Start with an aspartate that sits almost at the beginning of the target's chain. It is small and negatively charged, it lies in a loop, and both chains of the starting antibody reach it. The target is Toxin HigB-2 from Methanosarcinales, the toxin half of a toxin–antitoxin pair, and the binder is an antibody Fv. Everything here about structure or binding is a model's prediction, not a lab result.

Target sequence: MVDVKFEAVPEFRKELKKLSKKYRSLNNDFENFQKVLTKTLPNHTSGTFEISGLGANVKTPIYKVKNFRSRDFRGKGCRSGFRIIYAHMQDSEKIIFIEIYHKSNKSNHVVETIKKYFEEI

Starting binder, heavy then light: VH: EVQLVESGGDLVKPGGSLKLSCAASRFISKVDDYSWVRQTPDKRLEWVATINLLLEKTYYPDSVKGRFTISRDNAKNTLYLQMSSLRSEDTAMYYCARIRGYYMGYWGQGTSVTVSS VL: DVVMTQTPLSLPVSLGDQASISCRSSQSVVNDDGINRLHWYLQKPGQSPKVLMYKASNRDSGVSDRFSGSGSGTDFTLKISRVEAEDLGVYFCSQSLQTPYTFGAGTKLELK

In silico complex, binder last:
């Protein structure tokens, strides 16, 4: 069990709010995901992958969650179609949520948002 | 590692104002928390300000609330502590610290403030 | 406010001695997950404070295993198994469960 801080960038908060209007269980599903992370860190959850190709100036590890569980998608298990992007700042003991989307609305994450907060120049 | 260097400490009269700076050697993260902590002449430590840069929220104890303001220059890697209505009990060594989770993981070297007639 | 009380305020030792420092809080510093938000800082002569232990029992990177922390809730102890010259200075406990964040008055570890 780790005592990690969870925070989210404004872009993530906007998208979570929009998606929660359509997917009513999503706020609770997200809270449950955060509880799971407190038990598994520093290990990844199943179906979480480090994003590559962000350039040499993004030194913080950035992860993409593909196996997000959702009550609104009961029966599909961890294949809800949601994607979550987060940074794990181990030195600061902090998780920063960057982006949430559903794969039906978007094919991939937005590198510009990641770089806005994590590119060191 | 990030090194924090405070500056701007001085001798000021009661009722005066002073602005302290905290500069990072390389990079101040846009998503971290930073604090000011002071050490009074009797060597006691007192927390005086925290800023959460991502949420743009600031926190102060009652002893300095309304008189002290923590801020960041978005164009520079610098944090500030603006102090006004200074009192003799504000005399201290002022440290800038980077927060790691829920504790002060990295401390600067300090800058000395003396409030005296 | 959570008051942090350290005993003793001064701890004279000889090199090689075991040392023990107590920190008591006026109310529990445990979060909802059972984690003690109690930390120890060491300030060596002429230096700024530096984190030594976090969350009661975890040593910061590079801290000797001669240091151990224990306790829960309101009563905490820092132990040094064999005091070395580099250990001399002032030890502060601190709580970060709730604002205002508060520190103990310090325990000065010094040679007899």
């Amino acid at each position: 069990m780790v005592d990690v801080k969870f925070e989210a960038v404004p872009e993530f908060r906007k998208e979570l709010k929009k998606l929660s209007k359509k997917y009513r269980s999503l706020n609770n599903d997200f809270e449950n995901f955060q509880k799971v992370l407190t038990k598994t860190l520093p290990n990844h959850t199943s179906g979480t992958f480090e994003i590559s190709g962000l350039g040499a100036n993004v030194k913080t590890p950035i992860y993409k969650v593909k196996n997000f569980r959702s009550r609104d998608f009961r029966g599909k298990g961890c294949r809800s179609g949601f994607r979550i992007i987060y940074a794990h700042m181990q030195d600061s003991e902090k998780i920063i949520f960057i982006e949430i989307y559903h794969k039906s609305n978007k094919s991939n994450h937005v590198v510009e948002t990641i770089k806005k907060y994590f590119e060191e120049i | 590692e990030v090194q924090l260097v405070e500056s701007g400490g001085d001798l000021v009269k009661p009722g005066g104002s002073l602005k302290l700076s905290c500069a990072a050697s390389r990079f101040i993260s846009k998503v971290d928390d930073y604090s000011w902590v002071r050490q009074t002449p009797d060597k006691r430590l007192e927390w005086v300000a925290t800023i959460n840069l991502l949420l743009e929220k600031t926190y102060y104890p009652d002893s300095v609330k309304g008189r002290f303001t923590i801020s960041r220059d978005n164009a520079k890697n610098t944090l500030y502590l603006q102090m006004s209505s200074l009192r003799s009990e504000d005399t201290a060594m002022y440290y800038c610290a980077r927060i790691r989770g829920y504790y002060m993981g990295y401390w600067g070297q300090g800058t000395s403030v003396t409030v005296s007639s | 406010d959570v008051v942090m009380t350290q005993t003793p305020l001064s701890l004279p030792v000889s090199l090689g001695d075991q040392a023990s420092i107590s920190c008591r809080s006026s109310q529990s510093v445990v979060n909802d997950d059972g984690i003690n938000r109690l930390h120890w800082y060491l300030q060596k002569p002429g230096q700024s404070p530096k984190v030594l232990m976090y969350k009661a029992s975890n040593r910061d990177s590079g801290v000797s295993d001669r240091f151990s922390g224990s306790g829960s809730g309101t009563d905490f102890t820092l132990k040094i198994s064999r005091v070395e010259a580099e250990d001399l200075g002032v030890y502060f406990c601190s709580q970060s469960l709730q604002t205002p964040y508060t520190f103990g008055a310090g325990t000065k570890l010094e040679l007899k």

Numbering runs sequentially along each chain, so it won't match the usual antibody schemes.

That aspartate is target D3. In the starting model, light R37 forms a salt bridge with it, light N31 hydrogen-bonds to it, and light I35 and heavy Y102 pack against it. Nearby, target D91 and E93 add more negative charge, facing heavy R98, heavy R100 and light K55. The other half of the site is greasier: heavy V31 and L54 sit against target M89, I96, Y117 and F118, with the lysines K5, K94 and K116 around them. Each candidate below is compared with the parent, meaning the best design so far.

## Candidate 1: heavy F27→M, light I35→P, light R37→P

As a result of heavy F27→M with light I35→P and R37→P, affinity toward the target is predicted to be lost, and the parent stays. All three positions are in first CDR loops. Light R37 gives up its salt bridge with target D3, and the proline there has no lasting contact. Light P35 still packs on D3. Heavy F27 lies against target E120, while M27 only grazes I121. Light N31 also loses its hydrogen bond to D3. A likely reason is the missing positive charge beside D3, though the three swaps can't be separated.

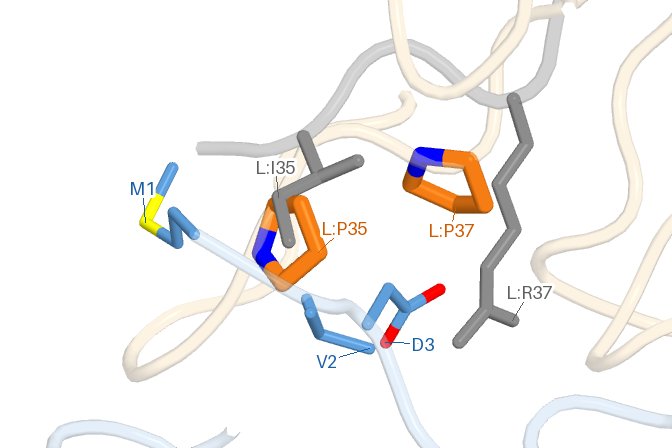
Light I35→P and R37→P near target M1, V2 and D3, with the old side chains in gray, the new ones in orange and the target's residues in blue. Here and below, any dashes link polar atoms that lie close in one sampled model; the description keeps to bonds found in a majority of the models.

## Candidate 2: heavy G101→E, light R37→K

Once the variant with heavy G101→E and light R37→K is considered, binding is expected to decrease greatly relative to the parent, which is kept. Heavy G101, in CDR-H3, makes backbone hydrogen bonds to target K5 and S92. Light R37 holds D3 through its salt bridge. The model doesn't place either new side chain reliably, so there are no new contacts to interpret. One plausible problem is that E101 brings negative charge close to target D91 and E93. The lysine keeps the positive charge at 37, but this pairing can't tell us whether it is an adequate substitute.

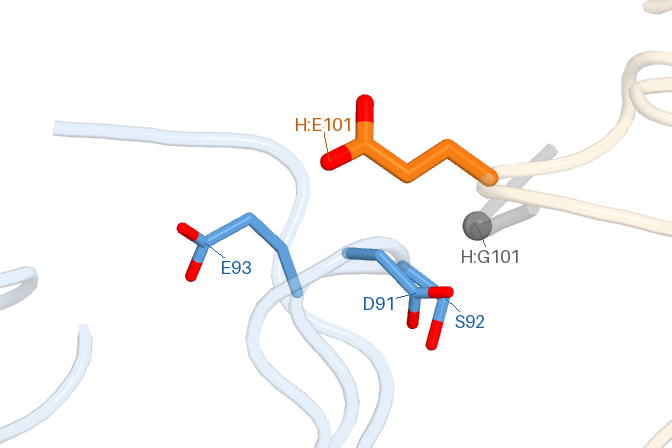
Heavy G101→E near target D91, S92 and E93.

## Candidate 3: heavy L55→Y, light R37→F

Heavy L55→Y together with light R37→F is worth a look, because it is predicted to impair binding to the target. The parent remains in place. Heavy L55, in CDR-H2, makes only slight contact with target R13. Y55 does far more on paper: it packs on E7 and R13 and hydrogen-bonds to the backbone of A8. On the light chain, F37 loses the salt bridge with D3 and finds no stable partner. Light K55 picks up a salt bridge with D3, but light N31 and heavy Y102 let go of that residue. The loss of arginine's charge may outweigh the tyrosine's new contacts, but that is an inference from a double swap.

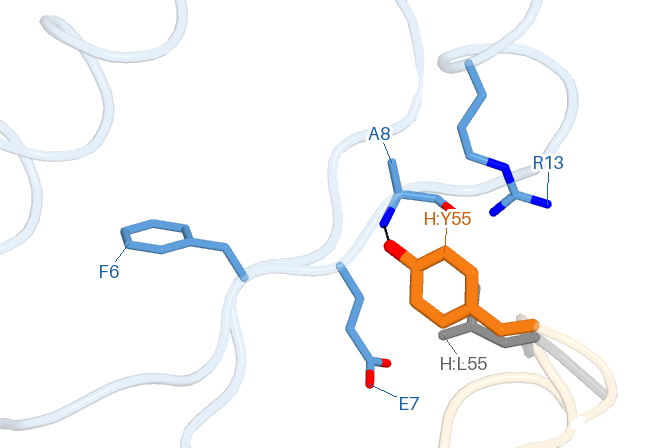
Heavy L55→Y near target F6, E7, A8 and R13.

## Candidate 4: heavy F27→M, heavy L54→I, heavy G101→F

So here's the deal with the heavy F27→M, L54→I and G101→F variant: it is predicted to bind the target worse, and the parent stands. Heavy L54 packs across target A8, V9, I96 and Y117, whereas I54 keeps only I96. M27 again trades E120 for a glancing touch on I121. F101 packs on S92 and E93, but the glycine's backbone hydrogen bonds to K5 and S92 are gone. Heavy D33 also loses its salt bridge with K94. The reduced greasy contact at 54 is a reasonable suspect, with the other two swaps equally in the frame.

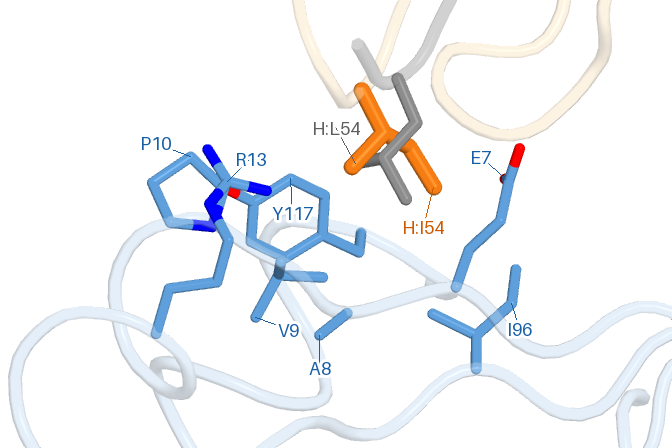
Heavy L54→I near target E7, A8, V9, P10, R13, I96 and Y117.

## Candidate 5: light I35→F

Here light I35→F is predicted to raise binding, so this candidate becomes the new parent. It is a single swap in CDR-L1, which makes it easy to read. I35 packs on target D3 alone; F35 packs on both V2 and D3. Light K55 also gains a salt bridge with D3. There are costs on the heavy chain, where G101 loses its backbone hydrogen bond to K5, Y102 comes off D3, and Y103 drops its hydrogen bond to E93. The bigger aromatic ring probably helps by covering more of the loop.

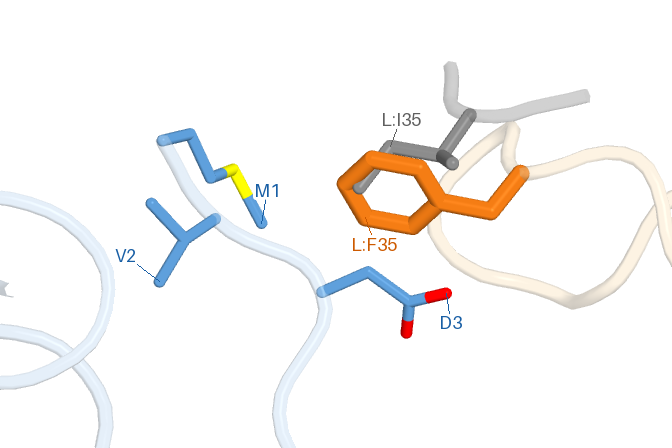
Light I35→F near target M1, V2 and D3.

## Candidate 6: heavy L54→M, heavy Y102→D

Assuming the binder acquires heavy L54→M and Y102→D, the complex with the target is predicted to be less stable. The light F35 parent is retained. M54 still packs on target E7, V9 and I96 and adds A8, but it loses Y117. In CDR-H3, Y102 packs on K5, while D102 has no steady contact at all. Heavy D32 does gain a salt bridge with K94. An aspartate at 102 could in principle suit K5, but it also sits in a neighborhood containing D3 and E93, so charge repulsion is a fair guess.

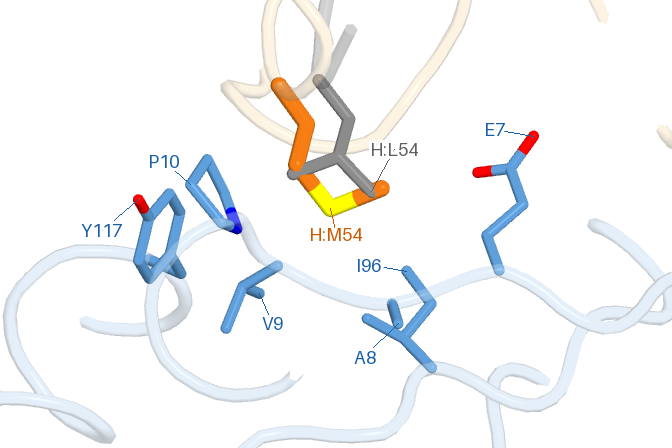
Heavy L54→M near target E7, A8, V9, P10, I96 and Y117.

## Candidate 7: heavy D32→E

As a result of heavy D32→E, affinity is predicted to be neither gained nor lost, and the swap is not carried forward. D32, in CDR-H1, hydrogen-bonds to target S92. E32 keeps that bond and also packs on M89, while heavy R26 gains a salt bridge with E120. Those look like improvements, yet the prediction stays about level, and the contacts don't explain why. The modest reading is that glutamate keeps the same charge and is tolerated here.

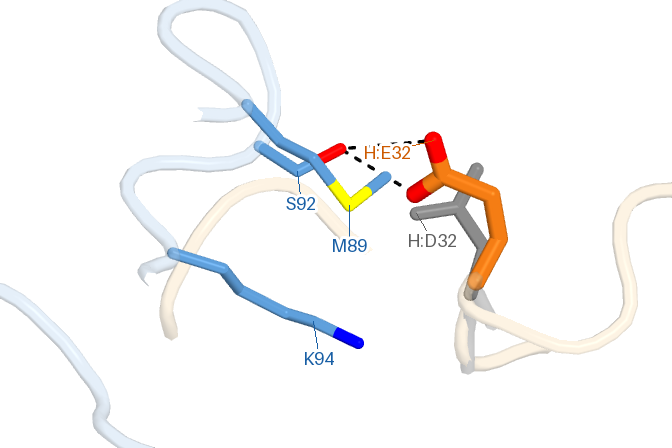
Heavy D32→E near target M89, S92 and K94.

## Candidate 8: heavy G101→L, heavy Y102→K

Once the heavy G101→L and Y102→K variant is considered, binding is expected to decrease relative to the parent, which doesn't change. The binder shifts on the target in this model. L101 packs on target K116 and no longer makes the glycine's backbone hydrogen bond with S92. K102 leaves K5 and hydrogen-bonds to the backbone of E119. Heavy V31 comes off I96, and heavy D33 loses its salt bridge with K5. The bulk added at 101 may be what disturbs the fit, but with two swaps and a moved pose, that stays tentative.

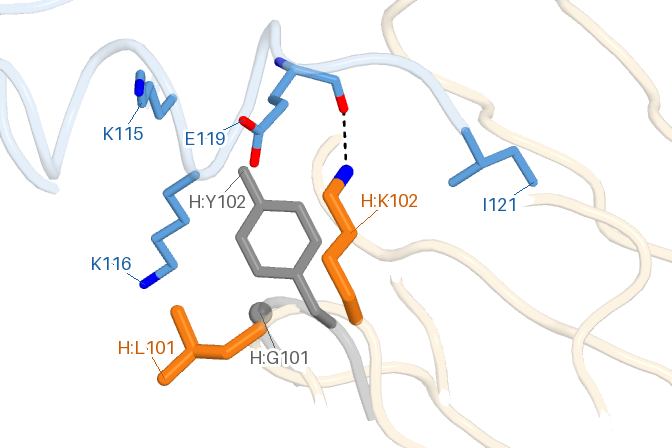
Heavy Y102→K and G101→L near target K115, K116, E119 and I121, with the old binder laid onto the new pose.

## Candidate 9: heavy L55→G

Heavy L55→G is worth a look, because it is predicted to impair binding to the target even though L55 itself only brushes A8 and R13. The parent holds. G55 touches nothing steadily, and the changes show up next door: heavy L54 loses E7 and V9 while gaining P10, and heavy N52 loses its hydrogen bond to E7. Heavy E56 does gain a salt bridge with R13. Glycine removes a side chain and makes a loop more flexible, which may be why its neighbors settle differently.

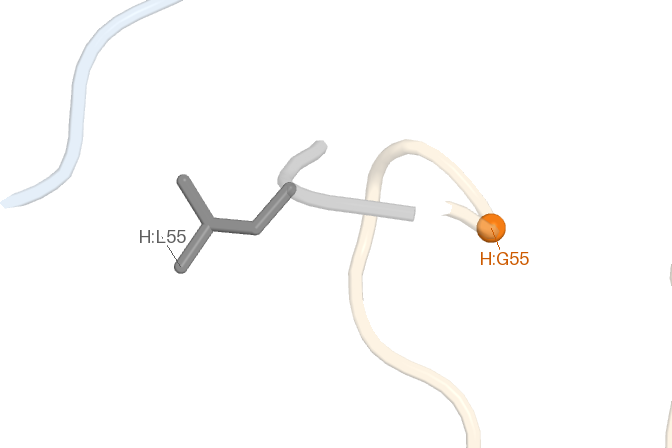
Heavy L55→G, with the old binder laid onto the new pose; no target residue is close enough to be drawn.

## Candidate 10: heavy R98→Y, heavy Y102→M

So here's the deal with the heavy R98→Y and Y102→M variant: it is predicted to bind the target worse, so the parent is unchanged. R98 has no steady contact in this parent, and Y98 adds only a light touch on target S92. Y102 packs on K5, but M102 hardly reaches it. The light chain actually gains, with F35 packing on M1 and K55 hydrogen-bonding to the backbone of D3. Weaker contact with K5 may contribute, but the contacts don't fully account for the drop.

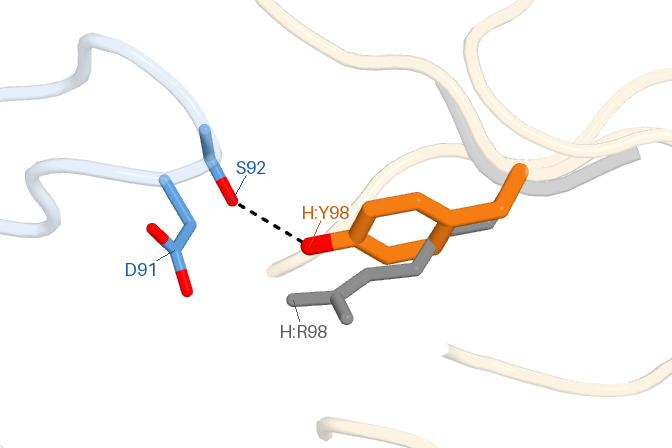
Heavy R98→Y near target D91 and S92.

## Candidate 11: heavy D32→E, heavy Y102→R

Here heavy D32→E with Y102→R is predicted to raise binding, and both swaps go into the new parent. E32 keeps its hydrogen bond to target S92, packs on M89 and now forms a salt bridge with K94. R102 replaces tyrosine's packing on K5 with salt bridges to both D3 and E93. The only listed loss is light D33 coming off M1. Since D32→E alone is predicted to be about level in this same parent, the gain points toward R102, or toward the two working together. An arginine between two acidic residues is an easy chemical match.

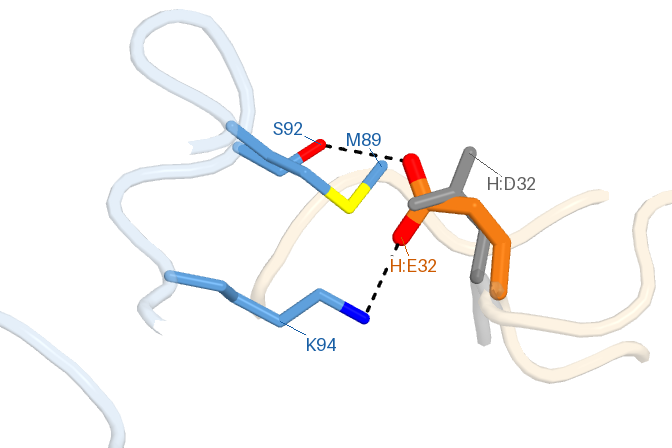
Heavy D32→E near target M89, S92 and K94.

## Candidate 12: heavy F27→W, heavy K30→R, heavy I99→F

Assuming the binder acquires heavy F27→W, K30→R and I99→F, the complex with the target is predicted to be more stable, and all three carry forward. W27 packs on target E120, just as F27 does. K30 packs on Y117; R30 packs on both Y117 and K116, despite having the same charge as K116. Neither I99 nor F99 has a steady target contact. The broader contact at 30 may help, but nothing here isolates it from the other swaps.

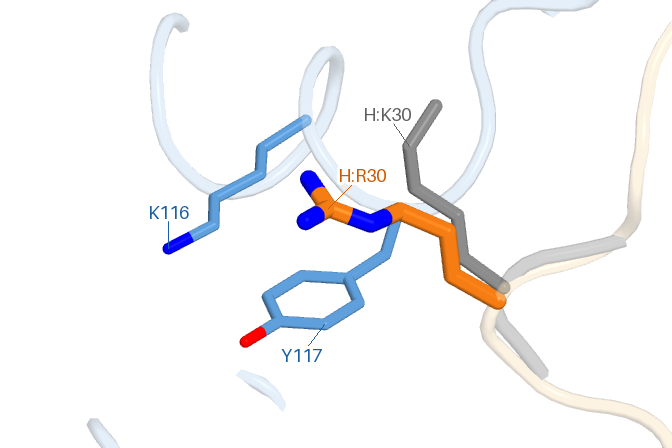
Heavy K30→R near target K116 and Y117.

## Candidate 13: heavy R26→K, light K55→W

As a result of heavy R26→K and light K55→W, affinity toward the target is predicted to be lost, and the parent stays. Light K55, in CDR-L2, packs on target D3 and forms salt bridges with D3 and E93. W55 packs on both but can't carry the charge. Heavy R26 sits near the like-charged K59, and K26 has no steady contact. Heavy D33 and N52 regain polar contacts with K5 and E7, apparently without making up the difference. Losing a positive charge between two acids is the likeliest reason.

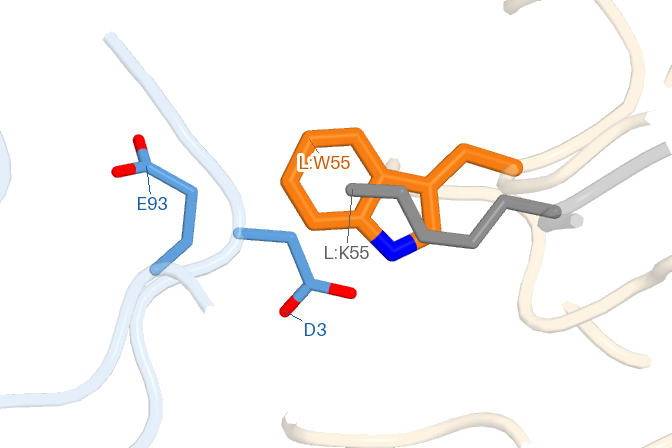
Light K55→W near target D3 and E93.

## Candidate 14: heavy L55→I

Once heavy L55→I is considered, binding is expected to stay level with the parent, so the swap isn't adopted. Both side chains only skim target R13, and no other contact changes. Leucine and isoleucine are similar in size and greasiness, which fits the flat result.

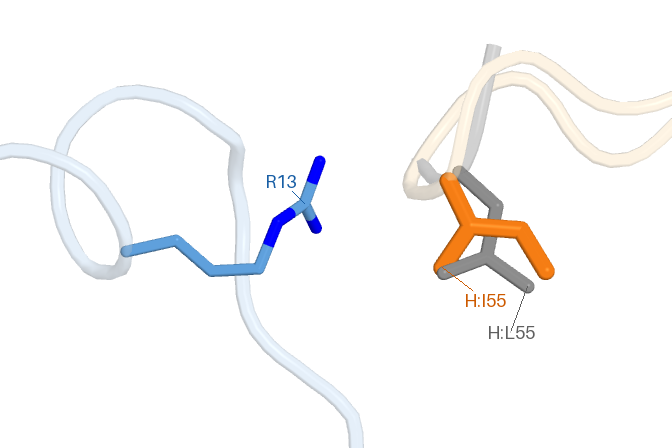
Heavy L55→I near target R13.

## Where it ends up

The overall best is the parent from candidate 12, predicted to bind far better than the starting design. It carries heavy F27→W, K30→R, D32→E, I99→F and Y102→R, plus light I35→F.

Final binder, heavy then light: VH: EVQLVESGGDLVKPGGSLKLSCAASRWISRVEDYSWVRQTPDKRLEWVATINLLLEKTYYPDSVKGRFTISRDNAKNTLYLQMSSLRSEDTAMYYCARFRGRYMGYWGQGTSVTVSS VL: DVVMTQTPLSLPVSLGDQASISCRSSQSVVNDDGFNRLHWYLQKPGQSPKVLMYKASNRDSGVSDRFSGSGSGTDFTLKISRVEAEDLGVYFCSQSLQTPYTFGAGTKLELK

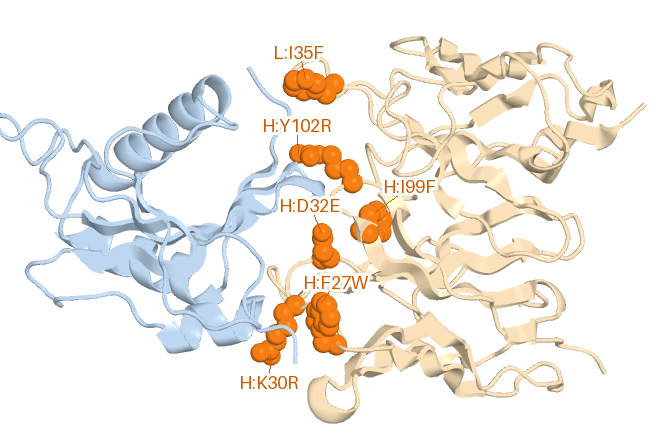
The whole final complex, with the target in pale blue, the binder in pale orange and the side chains that differ from the start as orange spheres.

## What this target wants from a binder

The predictions favor positive charge around target D3 and E93. Light R37 and K55 supply it, and heavy R102 joins them in the best design. Every swap at light 37 is predicted to do worse, including lysine, but always alongside another change. At heavy 102, arginine appears in a winning pair, while aspartate, lysine and methionine all appear in losing ones, so charge alone doesn't guarantee a good fit.

Next to that patch, light 35 favors a phenylalanine over V2 and D3, the clearest single-swap gain here. On the greasy side, keep heavy V31 and L54 against I96 and Y117; isoleucine and methionine at 54 both turn up in weaker combinations. Heavy 32 wants an acid near S92 and K94, and glutamate is at least as acceptable as aspartate. Aromatic W27 and arginine R30 belong to a favorable trio, though their separate shares are unknown.

As for what to avoid, leave heavy G101 alone: glutamate, phenylalanine and leucine all come with predicted losses, though never in isolation. At heavy 55, isoleucine does as well as leucine, but glycine alone is predicted to hurt, even at a position that hardly touches the target.